Biochemist: A glutamate sits between a glycine and a serine on a strand of our target, a cupin type-2 domain-containing protein from Halobacteriales, and a nanobody is modelled against it.

The target sequence is: MSDTEFPGTERADLDADGAGRTRLFGGEPKTIQLSLDAGESIPAHTHPGRDIVFYLRSGAVDLTLGDETLSLSPGEVVRFDGDQDISPAATADSEALLVLAESSE

The starting nanobody is: QLQLVESGGGLVQAGGSLRLSCTASGSYHIIGWFRQGPGKEREFVASILTITGSTYYADSVKGRFTISRDNAKNTLYLQMNSLKSEDTAVYYCAAISPSSRSGRYDHWGKGTRVTVSS

A model of the two together, with the target as the first chain:
């Protein structure tokens, strides 16, 4: 009912309380808010069949992708293959937005 | 299940040094130290990520504190040098289990008290 003027449009506030991962919308592409406090890290995991866009909004995250680790600063966007081990580690209180799109290949 | 036991806290003069130990009874993804000073919220101090061996430090302790591990003993250390009165706190060993889905520290020790006198 709240979206009657814009059918199929969903909105979310990224300032909501959160820890870890919160899926923002019910449909595709899969959109996730990631909130990690300094010193937190999610163990290695995969997202098979997905291409992932990771936008660091604030904080500092070391993102391990397979055998490589990227040190991200606020404002950086990185795109990577979900068919690998993925593990973010926050070195400061961090907020990120992830979009997991189905791979076209 | 994973248990964490800290030791090594005590009273030390400003400018001095102290080494904290934390013995873990199982596996973890990341292990580290937090502290809570009088009237303050608990804050991150330092951690080691198991898979890469990478170490992370809060800005307030960089250059003064060193985190390290003895893998054979499953023991975590925090070497604290150049201590200041602001370092007075209860220090907690904490870990994220390998099965964690939230990324939050889900295992905590009881803490060891450090008092830095001026």

How do they meet?

Structural biologist: The structures are computed, as is every effect on binding, which reflects a prediction model's judgement of the interface rather than a measurement. Numbering runs sequentially along each chain, with no antibody scheme. That glutamate, target Glu40, forms a salt bridge with binder Arg104. Binder Tyr105 hydrogen-bonds to the backbone of target Gly39, and binder His29 to target Ser41.

Biochemist: What comes of giving the binder methionine in place of Ile30 and asparagine in place of Ser100?

Structural biologist: The mutant ranks higher and becomes the incumbent, the design we build on. Ile30 only grazes target Gly39 and Ser41, whereas the longer, flexible methionine rests against both. Position 100 eases away from target Pro43, while binder Ile51 and Arg101 gain contact with target Thr64 and His45, respectively. Better packing may explain it, but neither change is isolated.

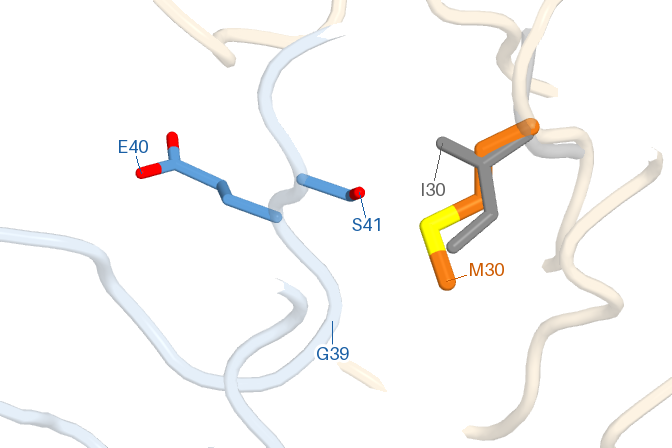
Methionine (orange) in place of Ile30 (gray), with target Gly39, Glu40 and Ser41 (blue). The close-ups each come from a single predicted structure, whose polar contacts are dashed; the description keeps to bonds found in a majority of the models.

Biochemist: And serine in place of Ile51, with tyrosine in place of Gly103?

Structural biologist: That ranks far lower, with no reliable binding arrangement. In the incumbent, Ile51 lies against target Thr64, and Gly103 shares a backbone hydrogen bond with target Ser41. A bulky ring may not fit where the backbones approach so closely.

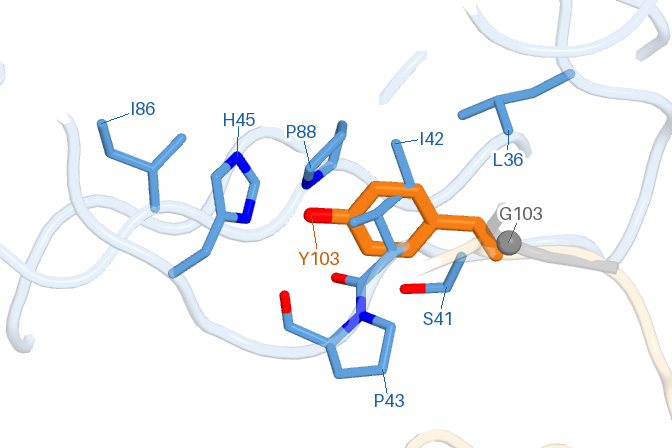
Tyrosine in place of Gly103, overlaid on the earlier pose near target Ser41, Ile42 and Pro43.

Biochemist: What about asparagine in place of Met30 and proline in place of Ile51?

Structural biologist: The predicted effect is strongly negative, and the binder's placement becomes uncertain. Both changes replace hydrophobic side chains, one against target Gly39 and Ser41, the other against Thr64. Asparagine is shorter and polar, and proline could distort its loop.

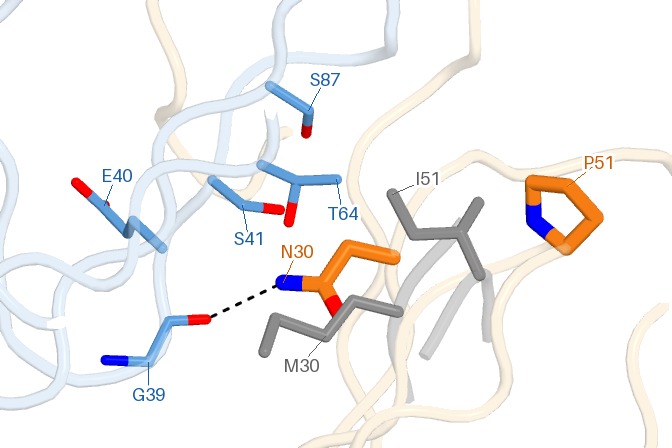
Asparagine in place of Met30 and proline in place of Ile51, with target Gly39, Ser41 and Thr64.

Biochemist: Suppose we put tyrosine in place of Asn100 and glutamate in place of Ser102.

Structural biologist: It is predicted to bind much more weakly. The original residues only brush the target, Asn100 at Pro43 and Ser102 at Leu36 and Ile42. Bulk or charge may suit those nonpolar neighbours poorly, but there is no dependable structure to inspect.

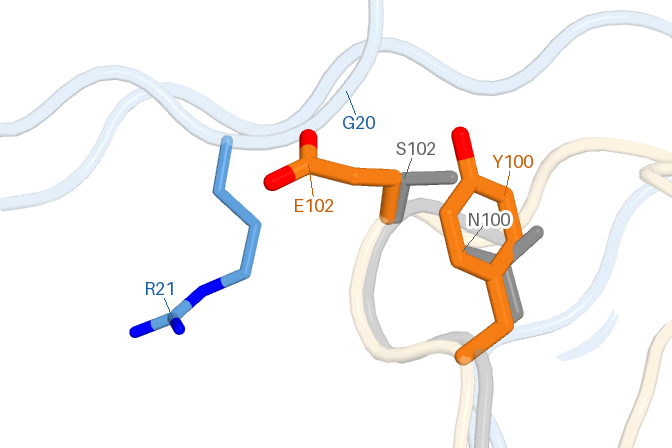
Glutamate in place of Ser102 and tyrosine in place of Asn100, with target Gly20 and Arg21.

Biochemist: Leucine in place of His29, with serine in place of Ile51?

Structural biologist: This ranks far lower, without a trustworthy pose. His29 lies along target Ser41, Ile42 and Pro43, and leucine's side chain cannot hydrogen-bond to that serine. Shortening Ile51 beside target Thor64 could also contribute.

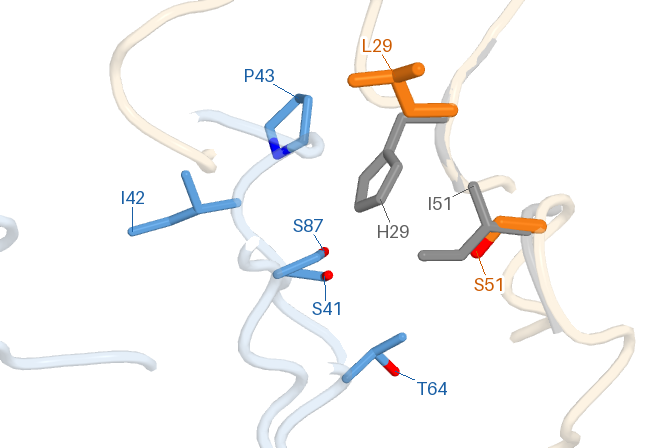
Leucine in place of His29 and serine in place of Ile51, overlaid on the earlier pose near target Ser41, Pro43 and Thr64.

Biochemist: How about threonine in place of Tyr56 and glutamine in place of Asn100?

Structural biologist: Much weaker binding is predicted, and the complex is poorly defined. Tyr56 hydrogen-bonds to target Asp62 and leans on Thr91, while Asn100 skims target Pro43. These contacts don't reveal which change does the damage.

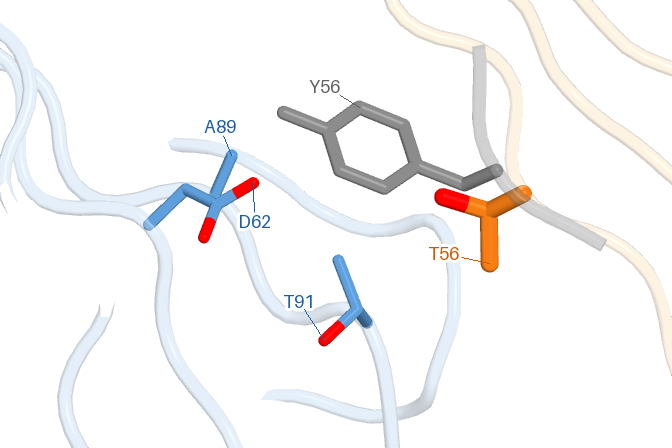
Threonine in place of Tyr56, with target Asp62, Ala89 and Thr91.

Biochemist: Leucine in place of Ile51, and lysine in place of Arg101?

Structural biologist: The mutant ranks lower. Leucine keeps the contact with target Thr64. Lysine loses arginine's packing against target His45 and only grazes Arg21 and Ile42, so positive charge alone apparently doesn't preserve that fit.

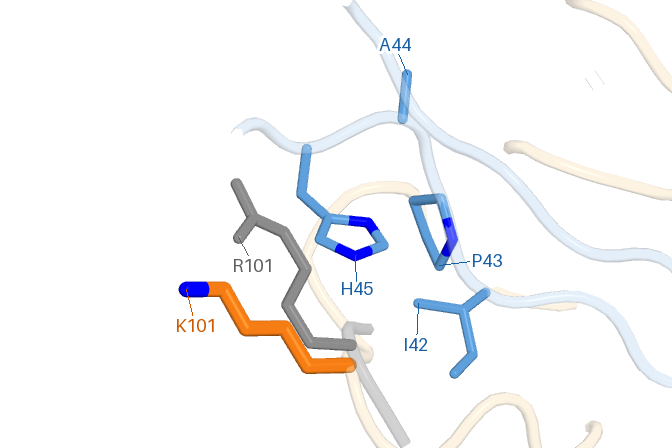
Lysine in place of Arg101, with target Ile42, Pro43 and His45.

Biochemist: What happens with valine in place of Tyr56 and lysine in place of Arg104?

Structural biologist: It is predicted to bind more tightly, and both changes enter the incumbent. Arg104 has by now drifted to marginal contact with target Glu40; lysine lies against that glutamate and restores the salt bridge. Valine gives up the hydrogen bond to target Asp62 but still meets Thr91. The recovered charge pair plausibly helps, though valine may too.

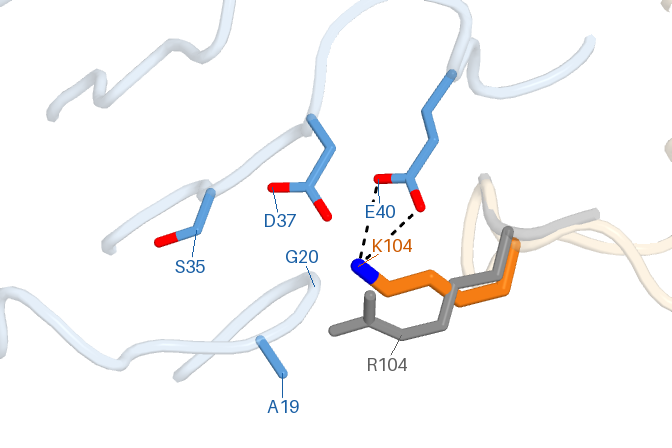
Lysine in place of Arg104, with target Ser35, Asp37 and Glu40.

Biochemist: Then tyrosine in place of Ser47 and proline in place of Gly103?

Structural biologist: The predicted effect is large and negative, leaving no credible placement. Ser47 sits lightly by target Gly39, and Gly103 now only skims target Glu40 through Ile42. Tyrosine may crowd the strand, while proline restricts the backbone and removes its amide hydrogen.

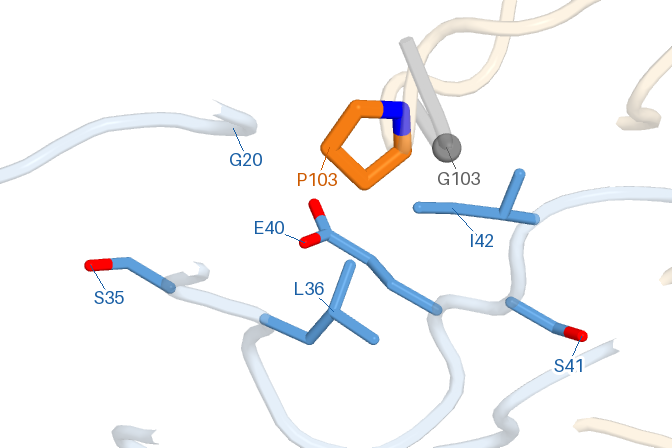
Proline in place of Gly103, overlaid on the earlier pose near target Glu40, Ser41 and Ile42.

Biochemist: Aspartate in place of Asn100, with arginine in place of Ser102?

Structural biologist: It ranks far lower, and its contacts can't be read reliably. Asn100 and Ser102 have only glancing contact with target Pro43 and Gly20, respectively. Perhaps this stretch of loop accommodates new charges badly.

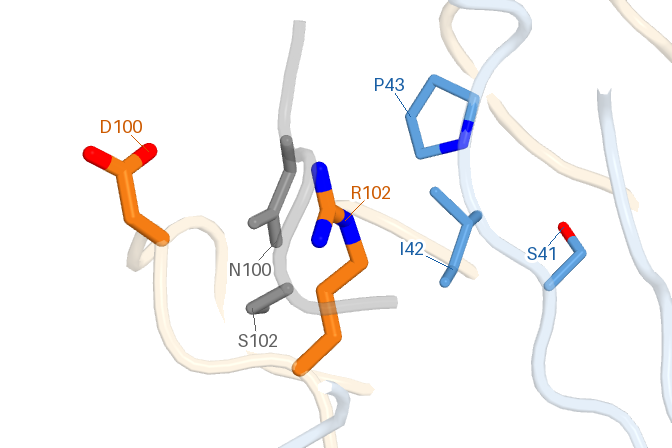
Arginine in place of Ser102 and aspartate in place of Asn100, with target Ser41, Ile42 and Pro43.

Biochemist: And leucine in place of Ile51, with histidine in place of Lys104?

Structural biologist: That is predicted to bind far more weakly. Leucine still meets target Thr64. Histidine, usually neutral, contacts and hydrogen-bonds to target Glu40, but the salt bridge is gone. Binder Arg101 also comes close to the like charge of target Arg21, so poorer electrostatics is a reasonable inference.

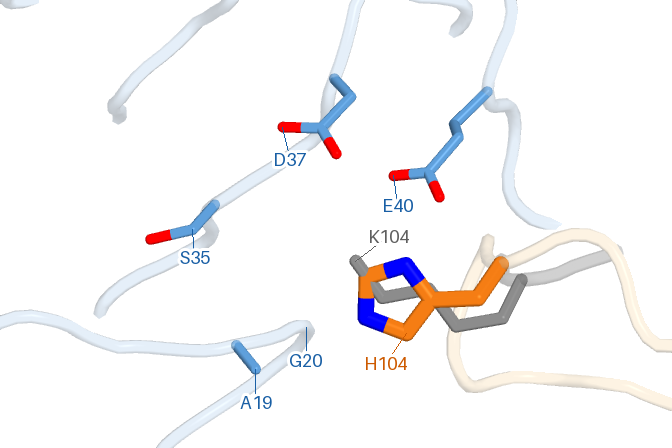
Histidine in place of Lys104, with target Ser35, Asp37 and Glu40.

Biochemist: What if leucine in place of Ile51 accompanies isoleucine in place of Arg101?

Structural biologist: The predicted effect is about neutral, so the incumbent stays. Contact with target Thr64 persists. Isoleucine loses target His45 and brushes Arg21, Ile42 and Pro43, while binder Val56 gains packing against target Gly39, possibly compensating. Arginine therefore seems replaceable in this setting.

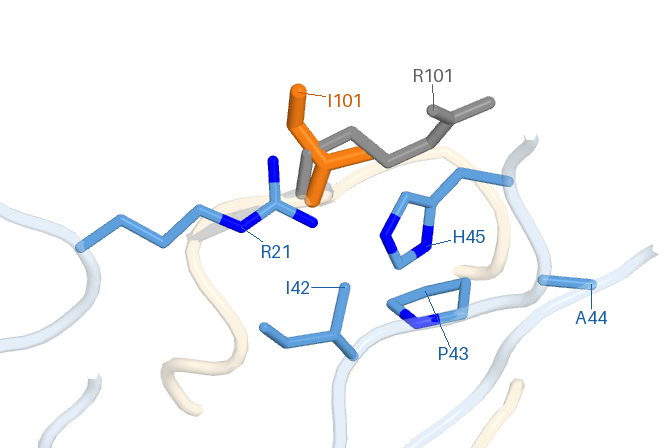
Isoleucine in place of Arg101, with target Arg21, Ile42, Pro43 and His45.

Biochemist: Glutamine in place of Met30 and threonine in place of Lys104?

Structural biologist: This one ranks lower. Glutamine trades methionine's packing along target Gly39 through Ser41 for a hydrogen bond to the Gly39 backbone. Short, uncharged threonine hardly reaches target Glu40, and binder Ile96 loses target Ser41. The new bond apparently can't repay the lost packing and salt bridge.

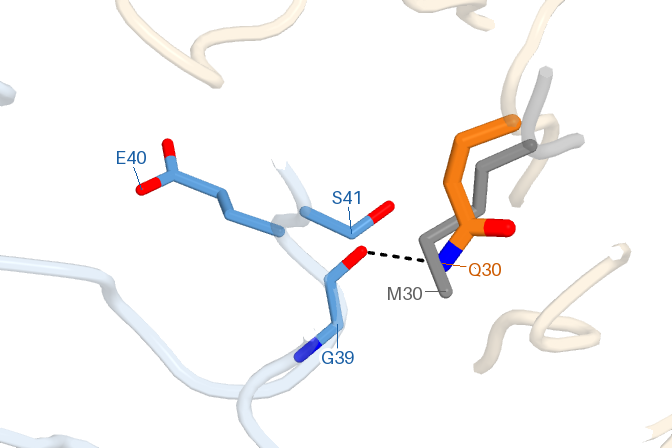
Glutamine in place of Met30, with target Gly39, Glu40 and Ser41.

Biochemist: How does arginine in place of Ser54 fare, with asparagine in place of Gly103?

Structural biologist: It ranks far lower, with no settled pose. Ser54 only grazes target Asp62, as Gly103 does the strand around target Ser41. Every mutant replacing this glycine has fared badly, suggesting a need for its size or flexibility, though each carries another change.

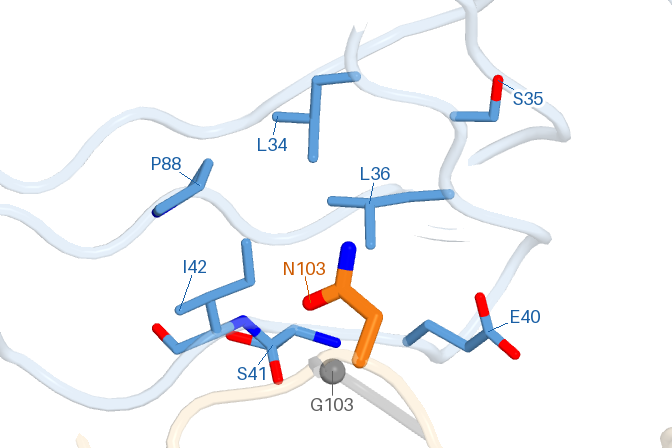
Asparagine in place of Gly103, overlaid on the earlier pose near target Leu36, Glu40 and Ile42.

Biochemist: Threonine in place of Tyr28, and threonine in place of Ser102?

Structural biologist: The predicted effect is positive, making this the incumbent. Neither residue at 28 has a steady target contact, and Thr102 merely adds light touches on target Leu36 and Ile42 to that on Gly20. Elsewhere, binder Val56 gains target Ala38 and Gly39, and binder Asn100 settles against target Pro43. Binder Met30 loses target Glu40 and Ser41, and binder Ile51 loses target Thr64. The binder may be reseating, but the contacts offer no clear cause.

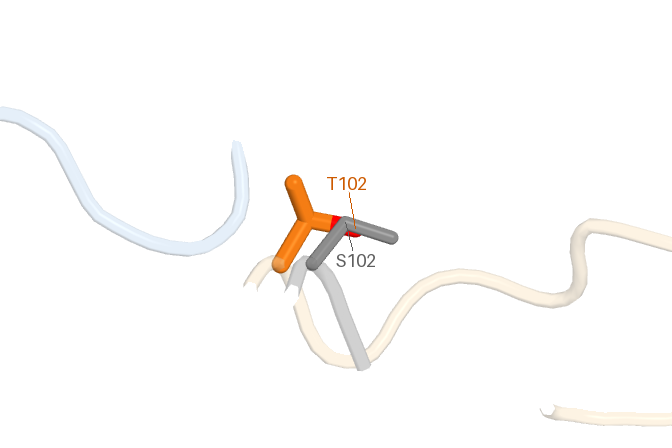
Threonine in place of Ser102, with no target residue close enough to draw.

Biochemist: What about tyrosine in place of Val56, with valine in place of Arg101?

Structural biologist: Binding is predicted to be much weaker. Tyrosine regains the hydrogen bond to target Asp62 but gives up Ala38 and Gly39. Val101 loses target His45, and binder Asn100 loses its packing on target Pro43. Those losses may outweigh the recovered bond.

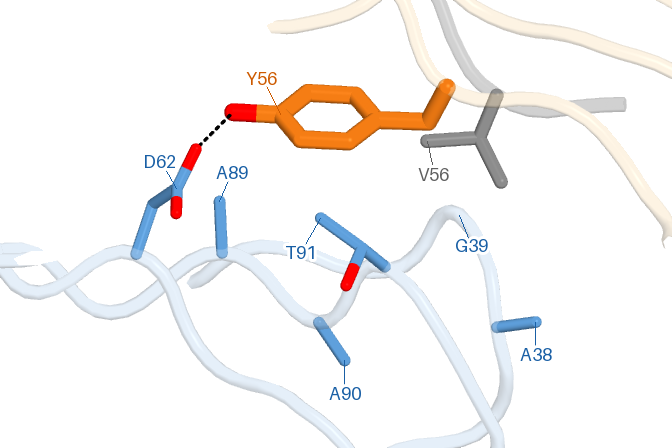
Tyrosine in place of Val56, with target Ala38, Gly39, Asp62 and Thr91.

Biochemist: And asparagine in place of Met30, with valine in place of Arg101?

Structural biologist: The mutant ranks far lower. Asparagine swaps packing on target Gly39 for a hydrogen bond to its backbone. The contacts with target His45 and Pro43 from binder positions 101 and 100 slip again, hinting that valine suits this loop poorly. Binder Leu49 and Ile51 pick up target Ala89 and Thr64 without rescuing it.

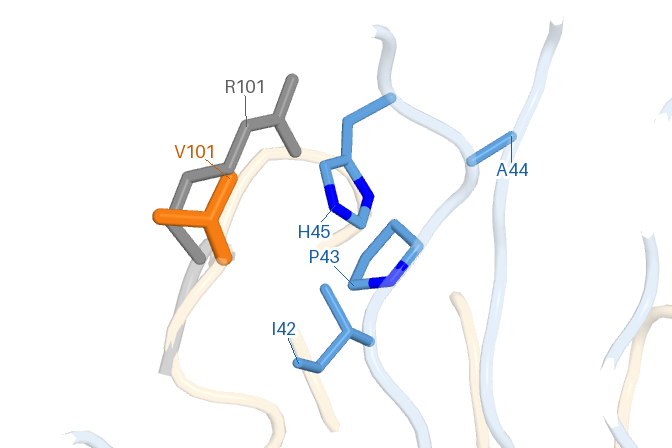
Valine in place of Arg101, with target Ile42, Pro43 and His45.

Biochemist: Lysine in place of Ile96 and glutamate in place of Ser97?

Structural biologist: The predicted effect is strongly negative, with no convincing complex. Ile96 rests against target Glu40 and Pro43, and Ser97 brushes that proline. Burying charges here is probably costly, even with the target's glutamate nearby.

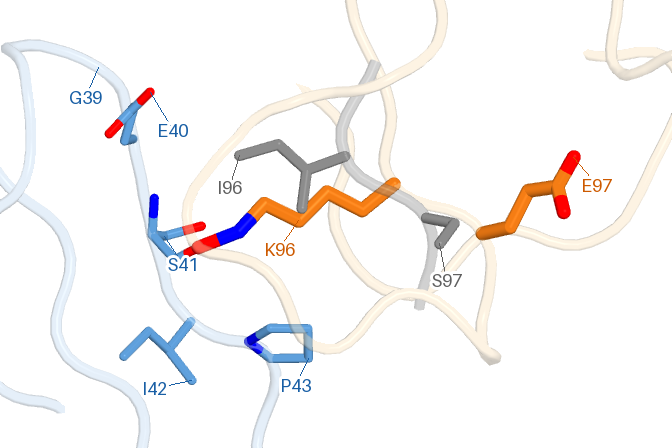
Lysine in place of Ile96 and glutamate in place of Ser97, with target Glu40, Ser41 and Pro43.

Biochemist: Which design comes out best?

Structural biologist: The incumbent carrying Thr28, Met30, Val56, Asn100, Thr102 and Lys104. It ranks far higher than the start, with a confidently predicted interface.

Its sequence is: QLQLVESGGGLVQAGGSLRLSCTASGSTHMIGWFRQGPGKEREFVASILTITGSTVYADSVKGRFTISRDNAKNTLYLQMNSLKSEDTAVYYCAAISPSNRTGKYDHWGKGTRVTVSS

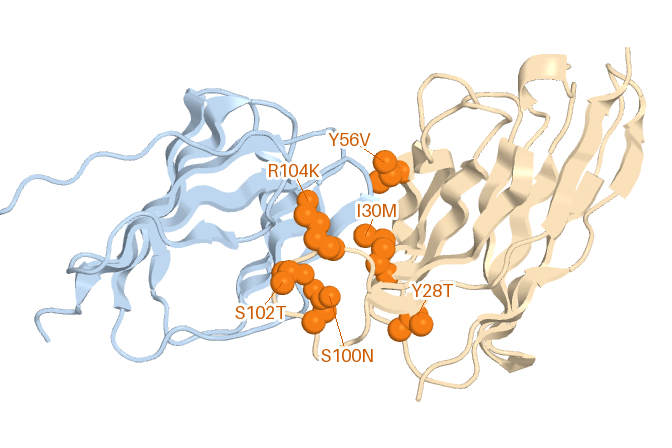
The final complex, with the target pale blue, the binder pale orange and side chains that differ from the start as orange spheres.

Biochemist: So what does this target want from a binder?

Structural biologist: The predictions favor close packing along target Ala38 through His45, anchored by a few polar contacts. They favor lysine at binder position 104, which forms a salt bridge with target Glu40 and hydrogen-bonds to the backbones of target Gly18 and Ser35. Binder His29 and Tyr105 supply rings that both pack and hydrogen-bond, at target Ser41 and Gly39 respectively, although Tyr105 is never varied.

Hydrophobic binder residues cover the strand: Met30, Val56 and the untested Phe44 around target Gly39, and Ile96 against target Glu40 and Pro43. In the binder's long loop, the favored set is Asn100 against target Pro43, Arg101 against target His45, a small neutral residue at 102 and glycine at 103. Isoleucine at 101 appears tolerable alongside leucine at 51.

The predictions disfavor mutants that replace Gly103, lose the charge at 104, or put amides at 30, serine or proline at 51, valine at 101, or charges at 96, 97, 100 or 102. Since the changes all come in pairs, each preference for a single position remains an inference.